The target is a cupin from Nocardioidaceae, possibly a single domain of the full protein.

Target sequence: MHIHREDESQTVYGGNFVGEVHLEMLDEAEDESKPDIARVSFEGAAVTHWHSHPGGQRLLILDGRARVGTESDGELQLEPGSFVYTPPGERHYHGSAQDGGCTMLAVTWGTTDWEDQTPPTIDTELDHHHNATTRSTK

The binder is a nanobody, numbered sequentially rather than by an antibody scheme.

Starting sequence: QVQLVESGGGLVQAGGSLRLSCAASGIIFSDLSMAWYRQDPGKQRALVARITFNGRIKYDDSVKGRFTISRDNAKNTVHLQMNSLKPEDTAVYYCNAKDVAANQRYWGQGTQVTVSS

Co-folded model of the target and the binder:
């Protein structure tokens, strides 16, 4: 039995995330048949880029309101206690659905295949229905 | 370009000691979780010891009390001190690094350890 008693997180910036993310590895995979287990805290409205996992990923929402998106299901907002399974190879993103952040337990198999594509920002739905030239006033 | 270069392998008598070293370049070493794996002929690589970026250590049960993993972030190196060696410890030993934030893994070329009875 191994017990993780100290919260030693790594602040993650750049390439693969929008905003600030804190990642605490709880258990690191010994090989690709085993998962990495992490506590991931998304500050503010932080979110991942689109990505996929060769062995899939499981998420449990621990705190705050999360958003998770796939091509087929679109974006869903999730409360603490919600459980998500993304199968092997499914493109998705996940993060905070609000400016208050969220925290997830992430169970991930395999090396992540990151994309440059960012997900929609919160509250972007109206802009795709209008020309930018018609928005000179509020 | 990330490179891992192992050294310190060789032939030793049973009961003897070896110290394996792995030098990392082309990446921020303090962000890496470092490990030693072994490979027996016809088998998959198996974890021997791991030291995470935040200093947590795990050993395979067969080497506990005999092997010690350590890291030197100033020199970008990880070491495996192998004491009380047994013929069963004979294998190719590989250095492994994981960039936790990017979820990427890197491997060295391996170093042979041979323990004669």
């Amino acid at each position: 039995m191994h017990i993780h008693r100290e919260d030693e997180s790594q602040t993650v910036y750049g390439g693969n995330f929008v905003g600030e993310v804190h990642l605490e590895m709880l258990d690191e995979a010994e090989d690709e048949s085993k998962p990495d287990i992490a506590r991931v805290s998304f500050e503010g409205a932080a979110v991942t880029h689109w990505h996929s996992h060769p062995g899939g990923q499981r998420l449990l929402i621990l705190d705050g309101r999360a958003r998770v998106g796939t091509e087929s299901d679109g974006e869903l907002q999730l409360e603490p206690g919600s459980f998500v399974y993304t199968p092997p190879g499914e493109r998705h993103y996940h993060g905070s659905a609000q400016d208050g952040g969220c925290t997830m337990l992430a169970v991930t198999w395999g090396t992540t295949d990151w994309e440059d594509q960012t997900p929609p920002t919160i509250d972007t739905e109206l802009d795709h229905h209008h020309n930018a030239t018609t928005r000179s006033t509020k | 370009q990330v490179q891992l270069v192992e050294s310190g392998g060789g032939l030793v008598q049973a009961g003897g000691s070896l110290r394996l070293s792995c030098a990392a370049s082309g990446i921020i070493f303090s962000d890496l979780s470092m490990a030693w794996y072994r490979q027996d002929p016809g088998k998959q690589r198996a974890l021997v010891a791991r030291i995470t970026f935040n200093g947590r250590i795990k050993y395979d049960d067969s080497v506990k009390g005999r092997f010690t993993i350590s890291r030197d972030n100033a020199k970008n190196t990880v070491h495996l001190q192998m004491n009380s060696l047994k013929p069963e410890d004979t294998a190719v030993y590989y250095c492994n690094a994981k960039d936790v934030a990017a979820n990427q893994r890197y491997w060295g070329q391996g170093t042979q350890v041979t323990v004669s009875s």

The target's site spans strands and loops. It includes acidic Glu8, Glu28, Glu30 and Asp36, nonpolar Val12, Leu23 and Met25, and a loop from Gly110 to Trp114. Every structure and outcome here is a computer prediction, with no binding measured. Each design modifies the current lead, initially the starting nanobody.

Problem: The binder's Asn103, in CDR3, hydrogen-bonds to the target's Gly110 backbone and to Thr112, against which it also rests. What's the binding verdict on N103R?

Solution: Unfavorable: much weaker predicted binding. No reliable pose emerges, so new contacts are unknown. Arginine is probably too long to reproduce asparagine's close hydrogen bonds.

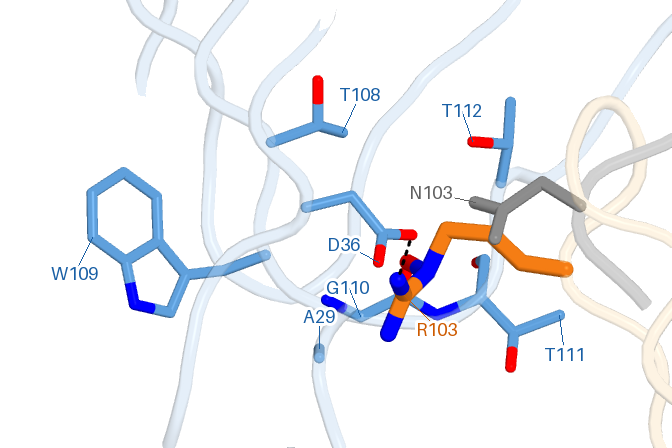
N103R near the target's Gly110 and Thr112, with the old side chain gray, the new one orange and target residues blue. In every panel, a dashed line is a polar contact in that particular model; some don't hold up in repeat predictions, and the text doesn't count them.

Problem: The binder's Ala102, in CDR3, only grazes the target's Trp114. Is the A102I design a stronger binder than the current lead, or a weaker one?

Solution: A weaker one, by prediction. Its placement on the target is uncertain; there may be too little room for a branched side chain.

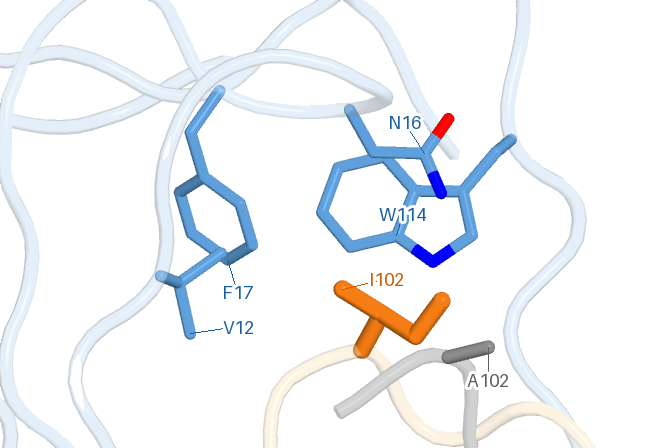
A102I with the target's Val12, Asn16, Phe17 and Trp114.

Problem: The binder's Arg56, in CDR2, hydrogen-bonds to the target's His4. In CDR3, Val100 lies against the target's Leu23 and Met25, and Arg105 bonds to its Ala29 backbone. Would R56L, V100Y and R105G together hurt the binder's grip?

Solution: Yes, predicted binding weakens greatly, leaving no dependable pose. Removing two positive charges beside an acidic surface is a plausible cause, though no single replacement can be blamed.

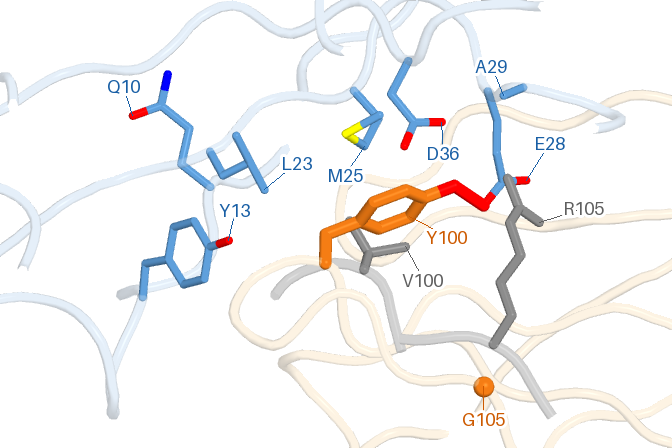
V100Y and R105G with the target's Leu23, Met25, Glu28 and Ala29.

Problem: The binder's Asp31, in CDR1, brushes the target's Gln10. In CDR2, Thr52 has no steady partner and Phe53 leans on that same glutamine. Which direction does binding move with D31T, T52N and F53H?

Solution: Upward in the prediction, making this the current lead. Thr31 hydrogen-bonds through its backbone to the target's Gln10, His53 keeps the packing there, and Asn52 skims the target's Asp7. The binder's Asn103 gains packing against the target's Thr111, while Arg56 loses its packing against the target's His4. Shedding a negative charge and offering polar groups may suit this acidic region, but the replacements share the credit.

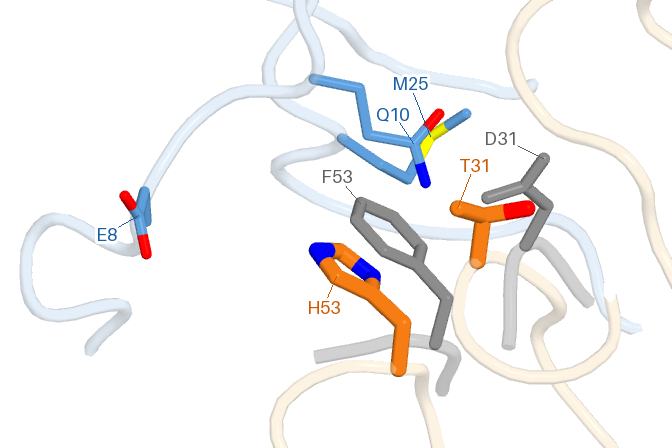
F53H and D31T with the target's Glu8, Gln10 and Met25.

Problem: The binder's Arg50, in CDR2, lies along the target's Glu28 and forms a salt bridge with it. What's the verdict on R50Y?

Solution: Strongly unfavorable for predicted binding, with no trustworthy pose. A rigid, neutral ring probably cannot match the fit of flexible, positive arginine against glutamate.

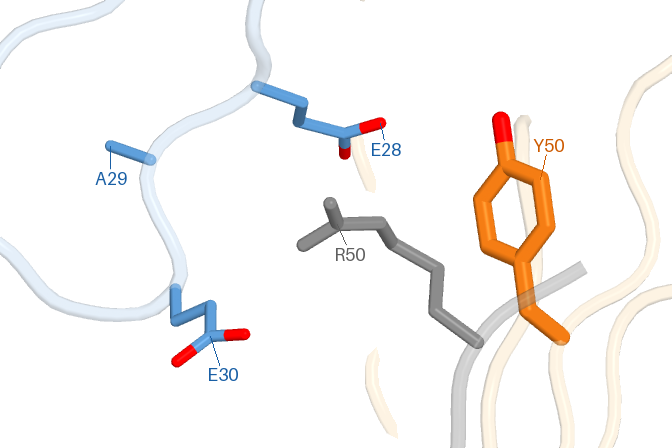
R50Y with the target's Glu28, Ala29 and Glu30.

Problem: The binder's Ser33, in CDR1, hydrogen-bonds to the target's Glu28. Does S33R make a stronger binder or a weaker one?

Solution: A weaker one, as modelled. Arg33 gains packing and a salt bridge with Glu28, but the binder's Arg50 loses both, and its Val100 leaves the target's Met25. The new arginine seems to displace a useful neighbor, a cost that added contacts with the target's Glu8 and Asp36 do not repay.

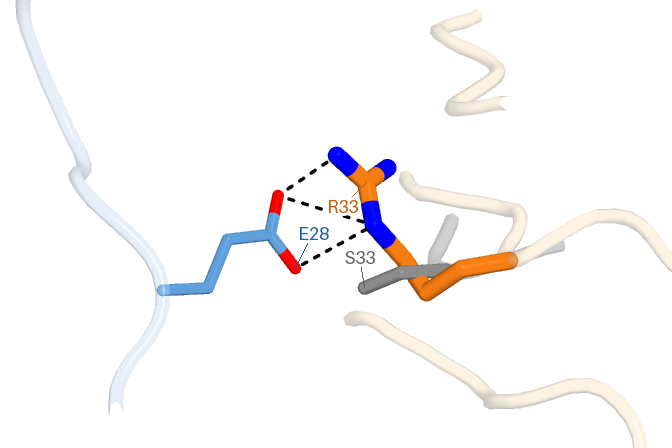
S33R with the target's Glu28.

Problem: The binder's Gln104, in CDR3, hydrogen-bonds to the target's Thr112 backbone. Would Q104T hurt the grip?

Solution: Yes, it is expected to weaken binding. Thr104 makes only glancing contact with the target's Thr111 and appears too short to reach the backbone as glutamine does.

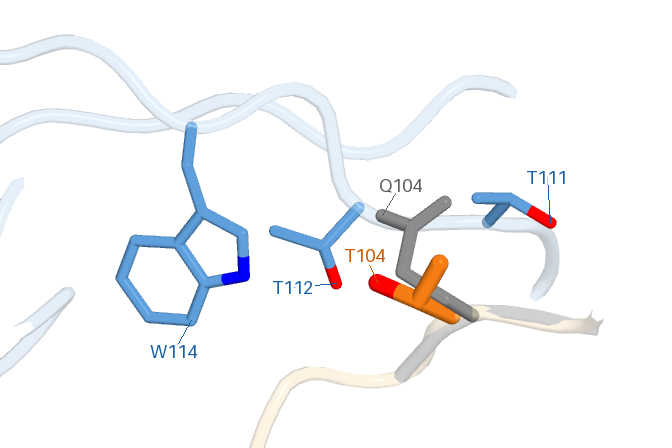
Q104T with the target's Thr111, Thr112 and Trp114.

Problem: In the current lead, Asn54 of CDR2 sits against the target's Asp7 and hydrogen-bonds to it. Which way does binding move with N54V?

Solution: Predicted binding rises, and the replacement joins the current lead. Val54 settles against the target's Glu8. Glutamate has a nonpolar stem, and covering it may be worth more than a hydrogen bond that water could also supply.

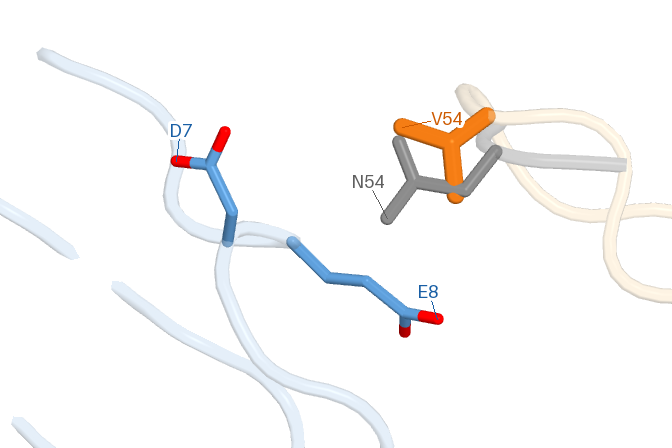
N54V with the target's Asp7 and Glu8.

Problem: The binder's Thr31 hydrogen-bonds to the target's Gln10, and Asn103 to its Gly110 and Thr112. The binder's Arg105 pairs with the target's Glu28 and bonds to its Ala29 backbone. What's the verdict on T31E, N103R and R105Q?

Solution: Unfavorable: computed binding is far weaker, and the pose is unresolved. N103R is damaging alone in an earlier design and may be so here, while the other replacements make the charge less suited to an acidic site.

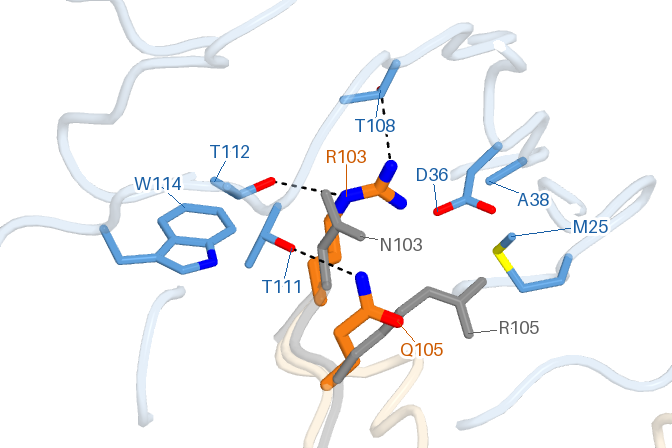
N103R and R105Q with the target's Asp36, Thr111 and Thr112.

Problem: The binder's Arg50 still has its packing and salt bridge with the target's Glu28. Which better describes R50N, stronger or weaker than the current lead?

Solution: Weaker, the prediction says. Asn50 scarcely reaches Glu28. Together with the tyrosine result, this suggests that the position benefits from arginine's combination of length and charge.

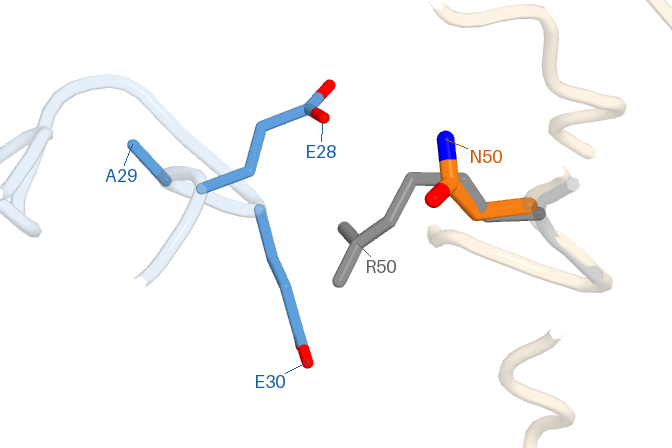
R50N with the target's Glu28, Ala29 and Glu30.

Problem: The binder's Arg56 now forms a salt bridge with the target's Glu8. Would R56D hurt the grip?

Solution: Yes, modelled binding weakens. Asp56 puts a negative charge beside Glu8, and the binder's Asn52 and His53 lose their contacts with that glutamate. Repulsion probably unsettles the surrounding part of CDR2.

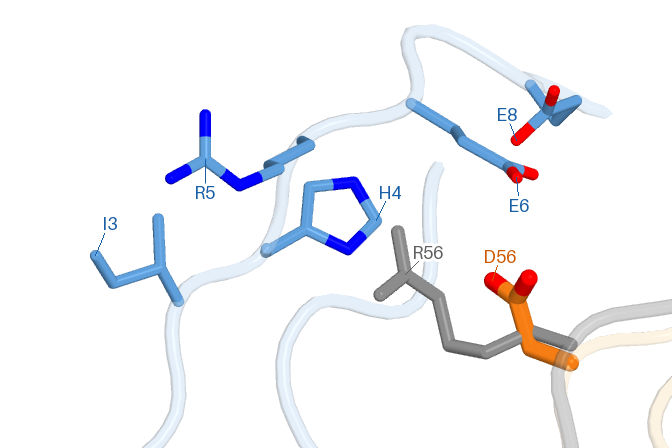
R56D with the target's His4, Glu6 and Glu8.

Problem: The backbones of the binder's Thr31 and Ala102 hydrogen-bond to the target's Gln10 and Trp114, respectively, while Asn103 holds the target's Gly110 and Thr112. Which direction does binding move with T31R, A102G and N103T?

Solution: Sharply downward, by prediction. Arg31 and Gly102 keep their backbone bonds, but Thr103 trades asparagine's contacts for a hydrogen bond to Trp114. The binder's Arg105 also leaves the target's Glu28 and Ala29 for Asp36. Losing the asparagine network is a likely cause, although this design does not isolate it.

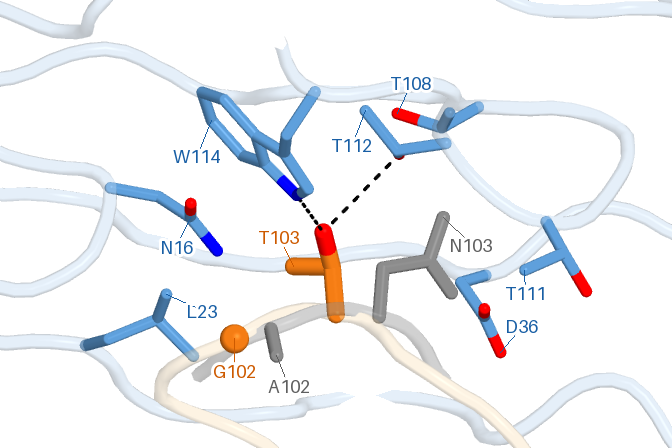
N103T and A102G with the target's Asp36, Thr112 and Trp114.

Problem: The binder's Ser33 meets the target through its hydrogen bond to Glu28. What's the binding verdict on S33H?

Solution: Favorable: stronger predicted binding, so this becomes the current lead. His33 keeps the hydrogen bond and adds packing against the target's Met25 and Glu28. The binder's Arg50 loses its salt bridge, as with S33R, but here stays against Glu28 and bonds to its backbone. The compact ring seems to fill space without pushing that neighbor away.

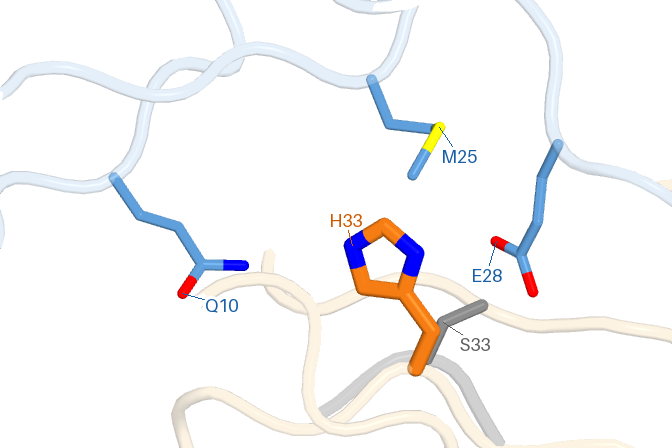
S33H with the target's Gln10, Met25 and Glu28.

Problem: The binder's His53 packs and hydrogen-bonds with the target's Glu8 and Gln10, Ala102 bonds to its Trp114, and Asn103 engages its Gly110 to Thr112. Do H53L, A102E and N103D make a stronger binder or a weaker one?

Solution: A much weaker one, as computed. Leu53 retains only packing against Gln10. Glu102 adds hydrogen bonds to the target's Asn16, and Asp103 still bonds to Thr112 but sits near the target's negative Asp36. The binder's Thr31 and Gln104 lose hydrogen bonds, and its Arg105 switches acidic partners. Repulsion and lost polar contacts may both contribute.

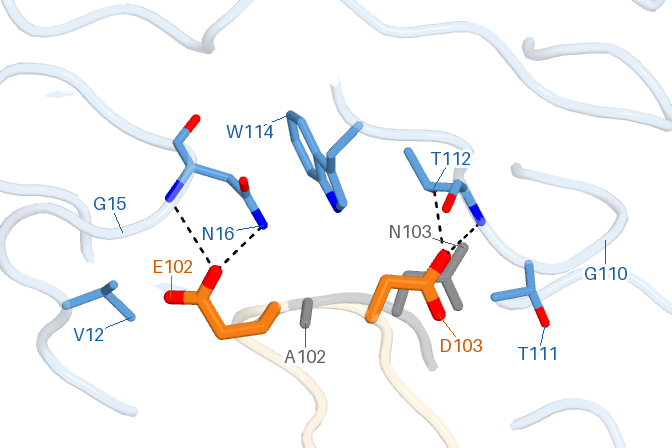
N103D and A102E with the target's Asn16, Gly110, Thr112 and Trp114.

Problem: The binder's Arg105 makes a salt bridge with the target's Glu28 and a hydrogen bond to its Ala29 backbone. Would R105V hurt the grip?

Solution: Yes, the predicted loss is large. Val105 only brushes the target's Thr111, and the binder's Asn103 stops packing there. Short, uncharged valine can supply neither of arginine's interactions, which likely explains the drop.

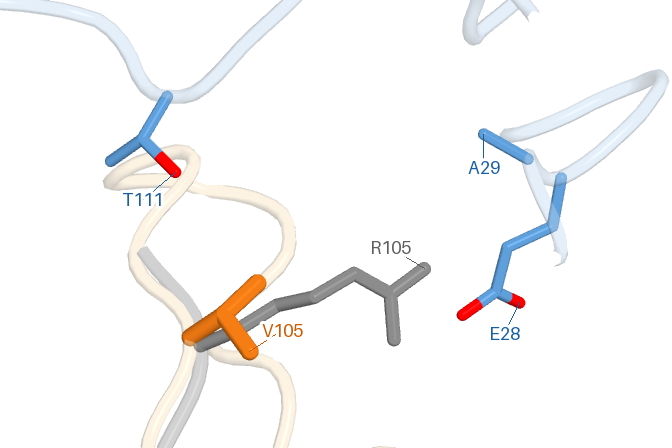
R105V with the target's Glu28, Ala29 and Thr111.

Problem: The binder's Asn103 nestles against the target's Thr111 and Thr112, hydrogen-bonding to Gly110 and Thr112. Which way does binding move with N103Y?

Solution: Steeply downward in the prediction. Tyr103 bonds to the target's Asp36 and Trp114 and presses against both, as well as Thr108 and Thr112. Although other contacts appear elsewhere, asparagine's hydrogen bonds vanish, and the binder's Gln104 and Arg105 lose their polar links. The bulky ring probably shifts CDR3, so added contacts need not mean a better fit.

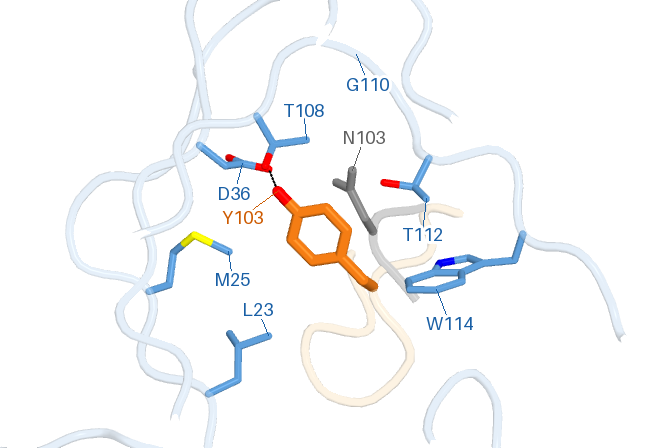
N103Y with the target's Asp36, Thr108, Thr112 and Trp114.

The best design carries D31T, S33H, T52N, F53H and N54V. It is predicted to bind far better than the starting nanobody, with a confidently modelled interface.

Final sequence: QVQLVESGGGLVQAGGSLRLSCAASGIIFSTLHMAWYRQDPGKQRALVARINHVGRIKYDDSVKGRFTISRDNAKNTVHLQMNSLKPEDTAVYYCNAKDVAANQRYWGQGTQVTVSS

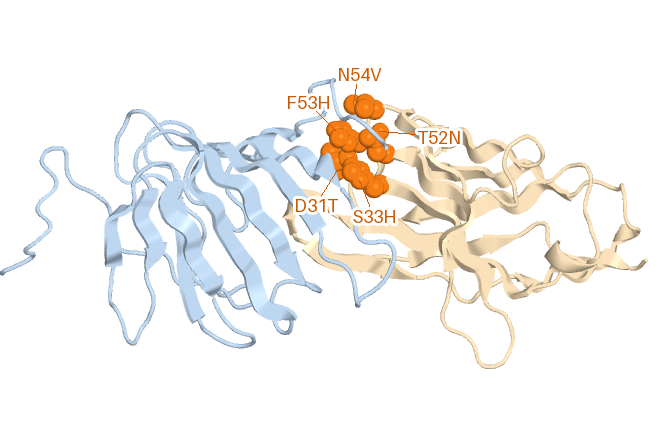
The final complex, with the target pale blue, the binder pale orange and side chains that differ from the start as orange spheres.

The predictions favor a binder that meets this acidic target with long, positive side chains in particular places: Arg50 and Arg105 at the target's Glu28, and Arg56 at its Glu8. The binder's Lys58 and Lys98 pair with the target's Glu30 and Asp36, though neither is varied here. In CDR3, the predictions favor Asn103 and Gln104, whose amides hydrogen-bond to the target's loop around Thr112, along with a small Ala102. Nearby, Val100 and Ala101 cover the target's Met25 and Val12.

The computed gains lie in CDR1 and CDR2: a histidine at 33 that both packs and hydrogen-bonds, a small nonpolar valine at 54, and Thr31, Asn52 and His53 as a group. The predictions disfavor negative charges beside the target's acids, a competing arginine at 33, shorter side chains at 50, 104 or 105, and every tested design that gives up Asn103.